Mutations in a minibinder designed against the DNA mimic protein DMP19

The binder covered a mostly helical surface of the bacterial DMP19 C-terminal domain-containing protein, where a cluster of tryptophans lay beside polar and charged side chains. The 65-residue starting design met this surface mainly through one long loop. All structures and binding outcomes described here were computed, and none was measured.

Target sequence: MADGERPGKRYWSVVKPIWGAISICDGPDEFLQQFRLVPPATGHLFAAHWCQSEVRNGGLRQFFSNSTGVLAPEALVGFRAIGLAEWYDVLAEAMRFFGNPYPRNQSIRRRLLADYDRLQEKAEYPFSTLDDRFDAWLHSEPDRWERVADGFADGQQS

Starting binder sequence: RYRYRVFRVDGDTVTELPDFPLPFYVDPDVPTELYESPDGTKYKLTIVKQPDGTVLVYLEELNPQ

Predicted complex (target, then binder):
């Protein structure tokens, strides 16, 4: 397979040029200011990419606990725009743990997770079933996320 | 599933990075791998699984400027 046809390379070619232009580590205001400046399709892929990377590594808990959780609302919109209905449903349900409005502030999310750990007495985090649903979708076909994201990127090419 | 703790290695100095979002998947069953960040910086990753299920990731930058 040629390098340009490798799963995930086409969507990454859309995201990589603006990767350094959007900070997820400098708080919600900085993120929102920078995110609104990129083309909508690029923003959808950027947010979806970050969310799926974090969830694949350490589950929804890691995603929400890290500074990456600042972009959960944008990842939700991105999953819908890309056509990822299952991941949309999983993320939407997981976000309800944090209440309404969703707290973009990382310290608040970490506090809520720590409070949950204390009340449960055990290390079981609240997202285990949702992580399983995420993984089941992901592993149902080879390179499924990469192929879907590439397909979305191809449809936006202009 | 896993709880990752990430550390930067600078020669003899090891510093924990308490908030290091992982931009690409890191396989906890591969003890050493090369990892390229989105800005092109290359790292040697050393991965250590703890008995409690925590995964320690040590990042050593290759060819620093």
């Amino acid at each position: 397979m040629a390098d340009g046809e490798r799963p995930g390379k086409r969507y990454w070619s859309v995201v990589k040029p603006i990767w350094g232009a959007i900070s997820i580590c400098d708080g919600p205001d900085e993120f929102l200011q920078q995110f609104r400046l990129v083309p909508p399709a690029t923003g959808h892929l950027f947010a979806a990419h970050w969310c799926q990377s974090e969830v694949r590594n350490g589950g929804l808990r890691q995603f929400f606990s890290n500074s990456t959780g600042v972009l959960a609302p944008e990842a939700l919109v991105g999953f819908r725009a890309i056509g990822l209905a299952e991941w949309y449903d999983v993320l939407a349900e997981a976000m309800r743990f944090f209440g309404n409005p969703y707290p973009r502030n990382q310290s608040i999310r970490r506090r809520l997770l720590a409070d949950y750990d204390r009340l449960q007495e055990k290390a079981e985090y609240p997202f285990s079933t949702l992580d399983d649903r995420f993984d089941a979708w992901l592993h149902s076909e080879p390179d499924r996320w990469e192929r879907v994201a590439d397909g979305f990127a191809d449809g936006q090419q202009s | 599933r896993y709880r990752y703790r990430v550390f930067r290695v600078d020669g003899d100095t090891v510093t924990e990075l308490p908030d290091f979002p992982l931009p690409f998947y890191v396989d906890p069953d591969v003890p050493t791998e090369l990892y390229e960040s989105p800005d092109g910086t290359k790292y040697k990753l050393t991965i250590v699984k703890q008995p409690d299920g925590t995964v320690l990731v040590y990042l050593e930058e290759l060819n620093p400027q």

Each round mutated the baseline, the best design up to that point, and was compared with it.

Round 1 introduced Asp19Glu, Tyr25Phe and Val26Thr, and with these in place the binder was predicted to fall far short of the baseline. In the binder's loop, Asp19 had hydrogen-bonded to target Ser67 and Gln106, Tyr25 had rested against Arg56 and Asn57, and the Val26 backbone had bonded to Asn57. The variant could not be placed reliably on the target, so its contacts were unknown and no single mutation could be blamed.

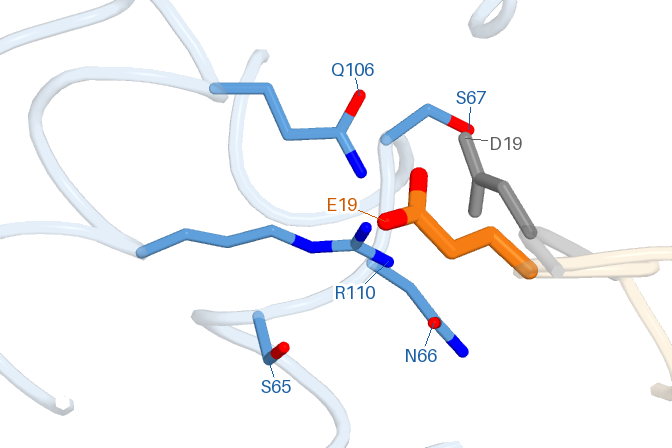
Asp19Glu laid onto the baseline pose near target Ser67, Gln106 and Arg110, with the old side chain gray, the new one orange and target residues blue. Here and below, any dashes link polar atoms that lie close in one sampled model; only those that persist from model to model count as bonds in the text.

Round 2 paired Leu22Phe with Tyr25Gly, and by the model's reckoning this was a much weaker binder. Leu22 had lain against target Asn57 while its backbone bonded to Ser53 and Glu54. No dependable complex emerged. A bulkier ring may have crowded position 22, or glycine may have loosened the loop as it removed the tyrosine's packing.

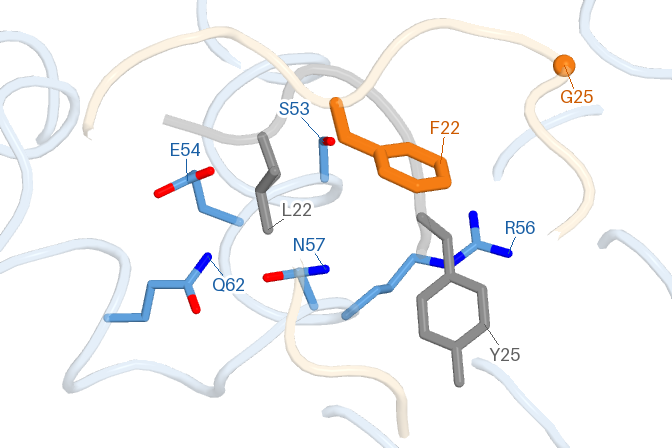
Leu22Phe and Tyr25Gly with target Ser53, Glu54, Arg56 and Asn57.

Round 3 made Leu22Gln alone, and the binder was expected to engage the target far less readily. Its placement was again uncertain. Glutamine can offer the same backbone hydrogen bonds as leucine, so the result suggested that the branched, nonpolar side chain mattered, despite its polar neighbor on the target, Asn57.

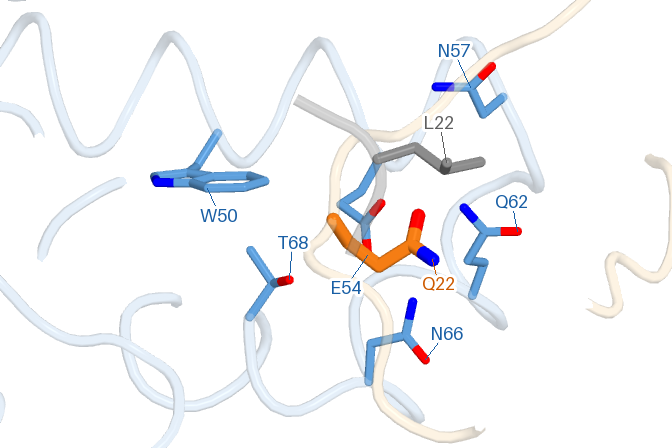
Leu22Gln laid onto the baseline pose near target Trp50, Glu54 and Asn57.

In round 4, for the binder carrying Tyr2Ile, Tyr4Lys and Pro23Val, predicted association was strongly disfavored. Tyr2 had only grazed target Asn57 and Gly58, and Tyr4, in the first strand, had leaned on Asn57. Pro23 had sat against Trp19 and Trp50, with backbone bonds to His49 and Ser53. Proline rings stack well on tryptophan, making this a plausible loss, but no trustworthy arrangement was found to confirm it.

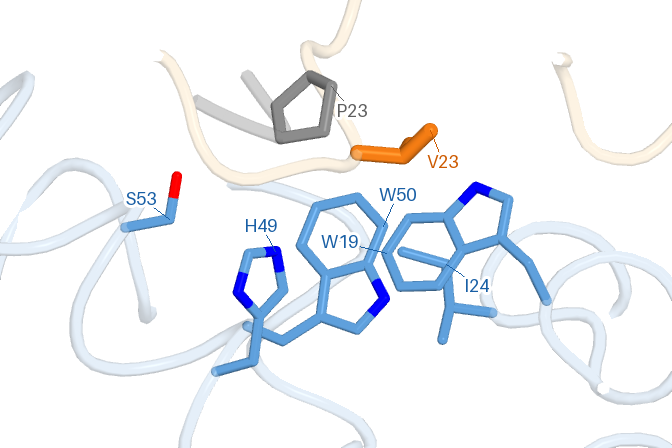
Pro23Val with target Trp19, His49, Trp50 and Ser53.

In round 5, with Arg1Lys and Tyr4Trp in place, the binder roughly matched the baseline in the prediction. Lysine kept the salt bridge to target Asp135, added a hydrogen bond to the Val55 backbone and touched Gly58, Gly59 and Asp131. Trp4 stayed against Asn57 and bonded to its backbone. Binder Pro21 gained contact with Asn66, while Tyr25 lost contact with Asn57. Retaining a positive charge and an aromatic ring apparently sufficed, but the mutations were not carried forward.

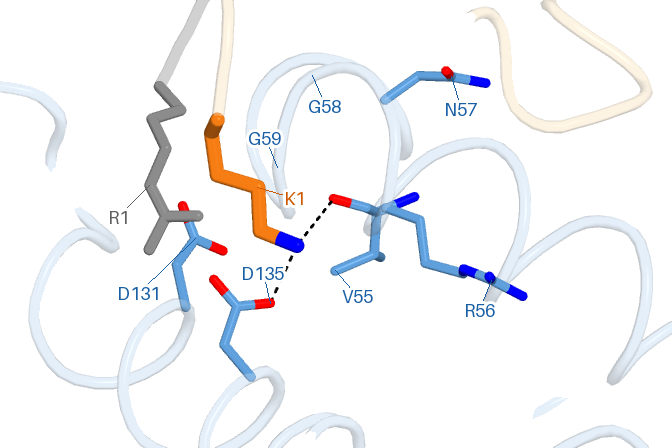
Arg1Lys with target Val55, Gly58, Gly59, Asp131 and Asp135.

Round 6 combined Tyr25Ala and Pro38Phe, giving a far weaker binder by the model's estimate. Alanine removed the ring that had covered target Arg56 and Asn57, and phenylalanine put a large side chain where the loop residue Pro38 had fitted against Trp12 and Trp19. Either could explain the absence of a credible complex.

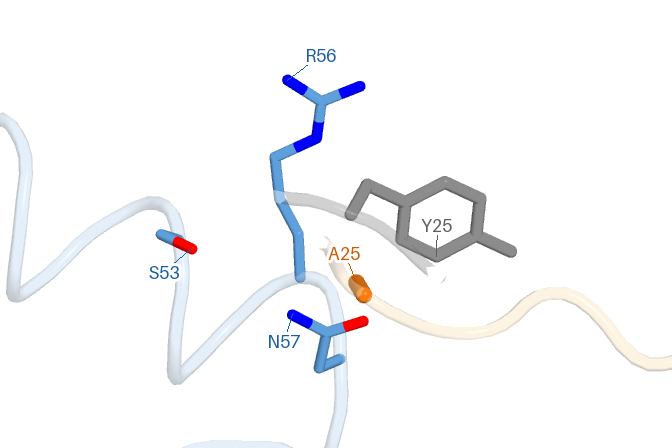
Tyr25Ala laid onto the baseline pose near target Ser53, Arg56 and Asn57.

Round 7 brought Asp19Gln, Pro21Leu and Leu22Asn, and the binder was predicted to bind much less readily. The mutations removed the charge beside target Ser67 and Gln106, the proline against Ile24 and Trp50, and the nonpolar side chain on Asn57. The model could not position the variant with confidence, and their effects could not be separated.

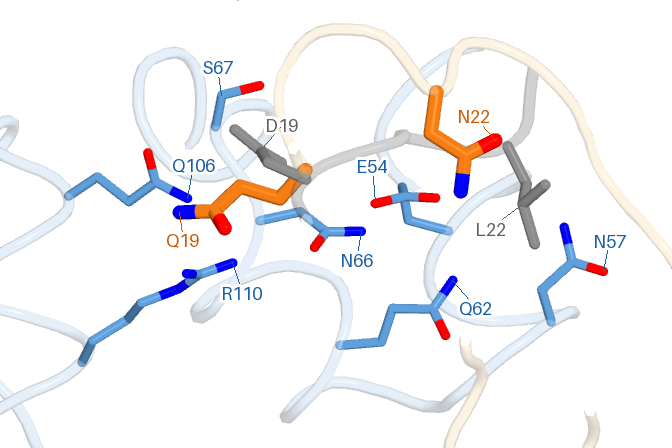
Asp19Gln and Leu22Asn laid onto the baseline pose near target Asn57, Ser67 and Gln106.

In round 8, for the binder carrying only Pro21Ser, computed association was heavily disfavored. No reliable binding mode remained. Serine is polar and flexible, so it probably gave up both the nonpolar fit against target Ile24 and Trp50 and the backbone restraint that proline supplied.

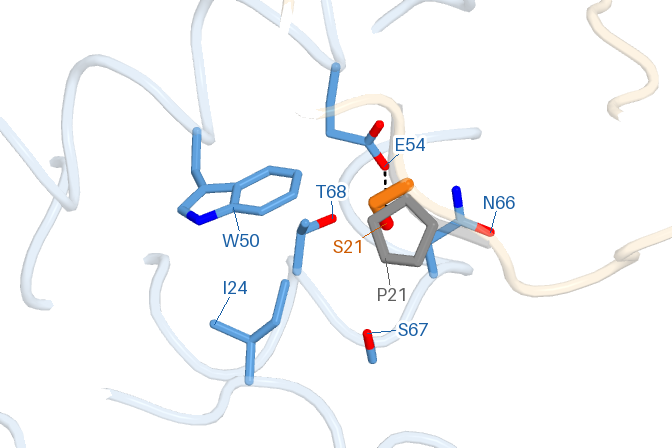
Pro21Ser with target Ile24, Trp50, Asn66 and Thr68.

In round 9, with Tyr2Leu, Asp19Pro and Tyr25Glu in place, the modelled binder greatly underperformed the baseline. Tyr2 had been peripheral, but proline could not reproduce the side-chain hydrogen bonds of Asp19 to target Ser67 and Gln106. Glutamate might in principle have paired with Arg56, yet the variant had no well-defined position in which to assess this.

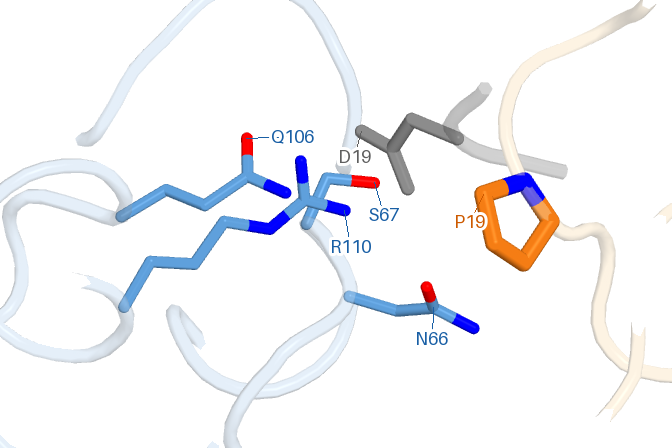
Asp19Pro laid onto the baseline pose near target Asn66, Ser67, Gln106 and Arg110.

Round 10 made Ile47Val, which the model reckoned a stronger binder, and it became the baseline. This position in the binder's fourth strand made no lasting target contact before or after the side chain was shortened by one carbon. Direct contacts did not explain the gain, which may have reflected a small adjustment within the fold.

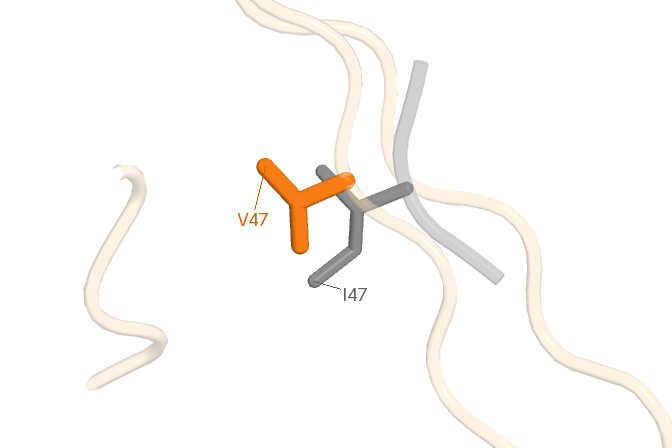
Ile47Val, with no target residue close enough to be drawn.

Round 11 added Asp19Thr and Pro21Tyr, and the binder was expected to bind far less readily. In the new baseline, Asp19 had touched target Asn66 and bonded to Ser67 and Gln106, while Pro21 had nestled against Ile24, Trp50 and Thr68. The variant's placement was unresolved. Tyrosine, like serine and leucine before it, lacked proline's compact, backbone-restraining ring, although threonine may also have contributed.

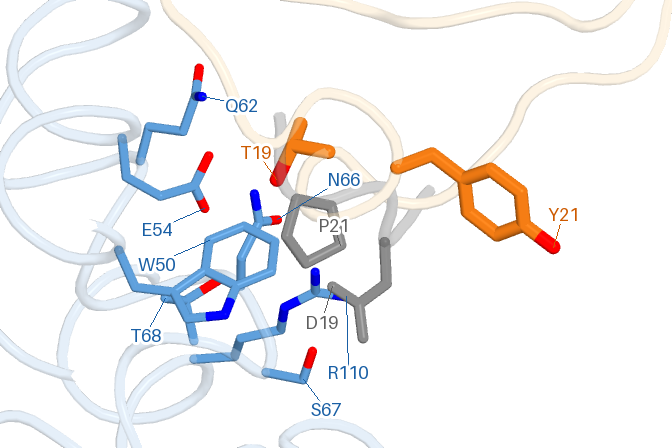
Asp19Thr and Pro21Tyr laid onto the baseline pose near target Trp50, Asn66, Ser67 and Thr68.

In round 12, for the binder carrying Phe20Tyr and Phe24Trp, predicted association was favored over the baseline, and both mutations were kept. Position 20 only brushed target Asn66 with either residue. Phe24 had touched Trp12 and His49 in the starting design, but in the baseline it made only backbone bonds to Ser53 and Asn57. Trp24 kept those bonds and restored the packing. Its broader ring was a plausible source of the gain, although it was not tested alone.

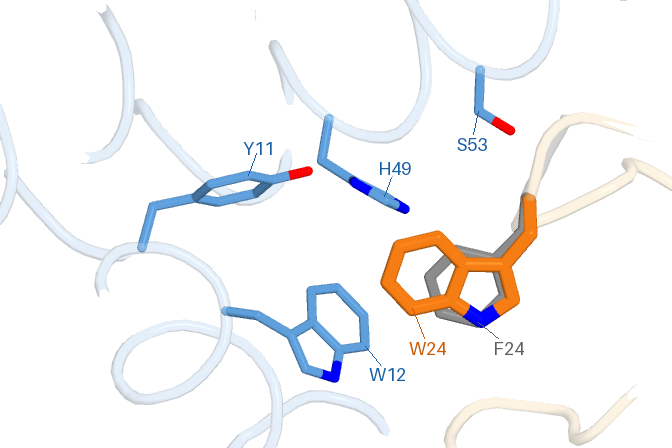
Phe24Trp with target Tyr11, Trp12, His49 and Ser53.

In round 13, with Asp19Thr and the reversion Trp24Phe in place, the binder was computed to trail the baseline by a wide margin. Threonine lost the hydrogen bonds to target Ser67 and Gln106 and only skimmed Asn66, Gln106 and Arg110. Phe24 kept its backbone bonds but no longer lay against Trp12 and His49. Binder Pro18 also lost its backbone bond to Arg110, and Pro21 its contacts with Asn66 and Thr68, suggesting that this end of the loop had loosened.

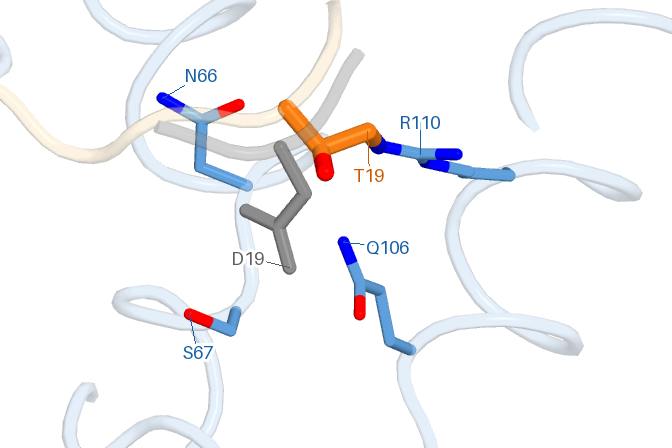
Asp19Thr with target Asn66, Ser67, Gln106 and Arg110.

Round 14 paired Tyr4Phe with Pro23Val, a much weaker binder according to the model, with no convincing complex. Tyr4 had rested on target Asn57 and Gly58, and phenylalanine removed only its hydroxyl. As in round 4, the likelier cause was the loss of proline against Trp19 and Trp50, though both rounds also altered position 4.

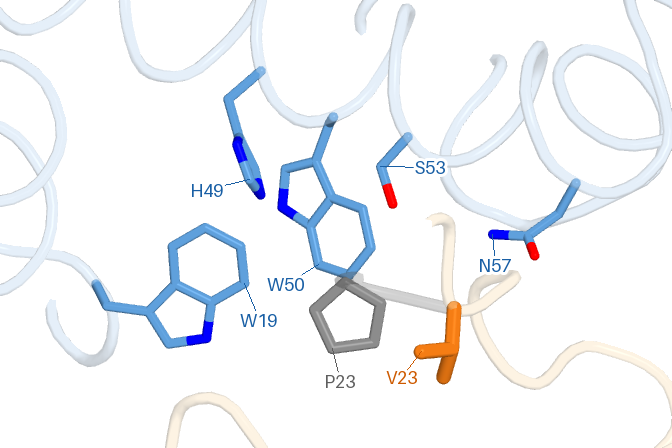
Pro23Val laid onto the baseline pose near target Trp19, His49 and Trp50.

Round 15 introduced Leu22Met and Tyr25Pro, and the binder was predicted to associate much less readily. Methionine preserved the backbone bonds to target Ser53 and Glu54 and the packing on Asn57, whereas Pro25 touched Arg56 but lost Asn57. Binder Asp19 lost contact with Asn66, and Pro21 with Asn66 and Thr68. Either mutation may have shifted the loop.

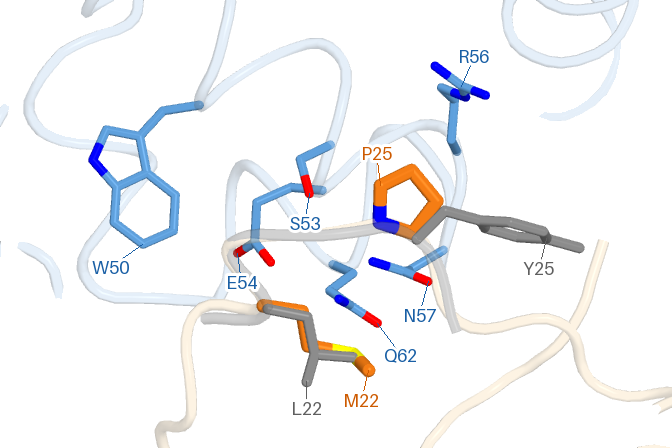
Leu22Met and Tyr25Pro with target Ser53, Glu54, Arg56 and Asn57.

In round 16, for the binder carrying Asp10Glu, Gly53Asp and Leu56Glu, modelled association was favored over the baseline, and all three were retained. Binder position 10 lay in the first strand, and positions 53 and 56 in the fifth. None made persistent target contact before or after. The binder became more negatively charged, but the contacts offered no explanation for the gain.

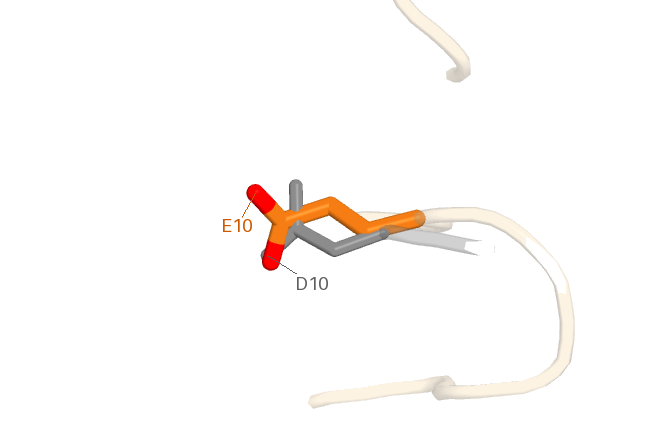
Asp10Glu, with no target residue close enough to be drawn.

This was the best design overall, carrying Asp10Glu, Phe20Tyr, Phe24Trp, Ile47Val, Gly53Asp and Leu56Glu. It was predicted to bind far better than the starting design, with a confidently modelled interface.

Final binder sequence: RYRYRVFRVEGDTVTELPDYPLPWYVDPDVPTELYESPDGTKYKLTVVKQPDDTVEVYLEELNPQ

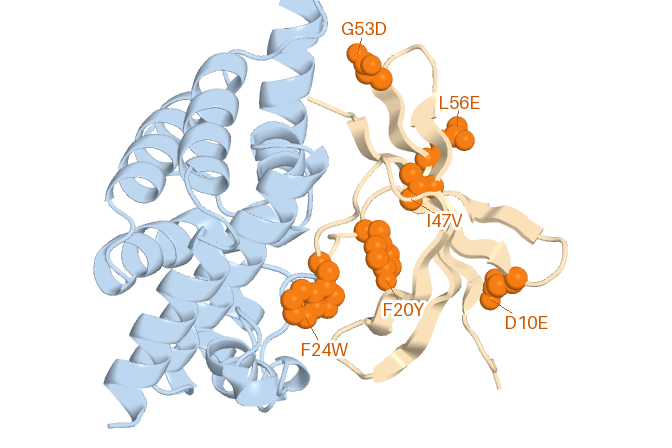
The final complex, with the target pale blue, the binder pale orange and side chains differing from the start shown as orange spheres.

Overall, the predictions favored a binder loop spanning positions 18 to 26, with backbone hydrogen bonds to target His49, Ser53, Glu54, Asn57 and Arg110. The clearest side-chain preferences, each supported by a single mutation, were proline at 21 against target Ile24 and Trp50, and nonpolar leucine at 22 against Asn57. Combined mutations also pointed to aspartate at 19 for Ser67 and Gln106, proline at 23 for Trp19 and Trp50, tryptophan at 24 for Trp12 and His49, and tyrosine at 25 for Arg56 and Asn57.

Around this loop, the favored designs kept a positive charge at binder position 1 near target Asp131 and Asp135, an aromatic ring at 4 on Asn57, and proline at 38 against Trp12 and Trp19. The predictions argued against polar replacements at 21 and 22 and, less directly, against replacing Asp19, Pro23 or Tyr25, even conservatively. Strand positions away from the interface left more room for change.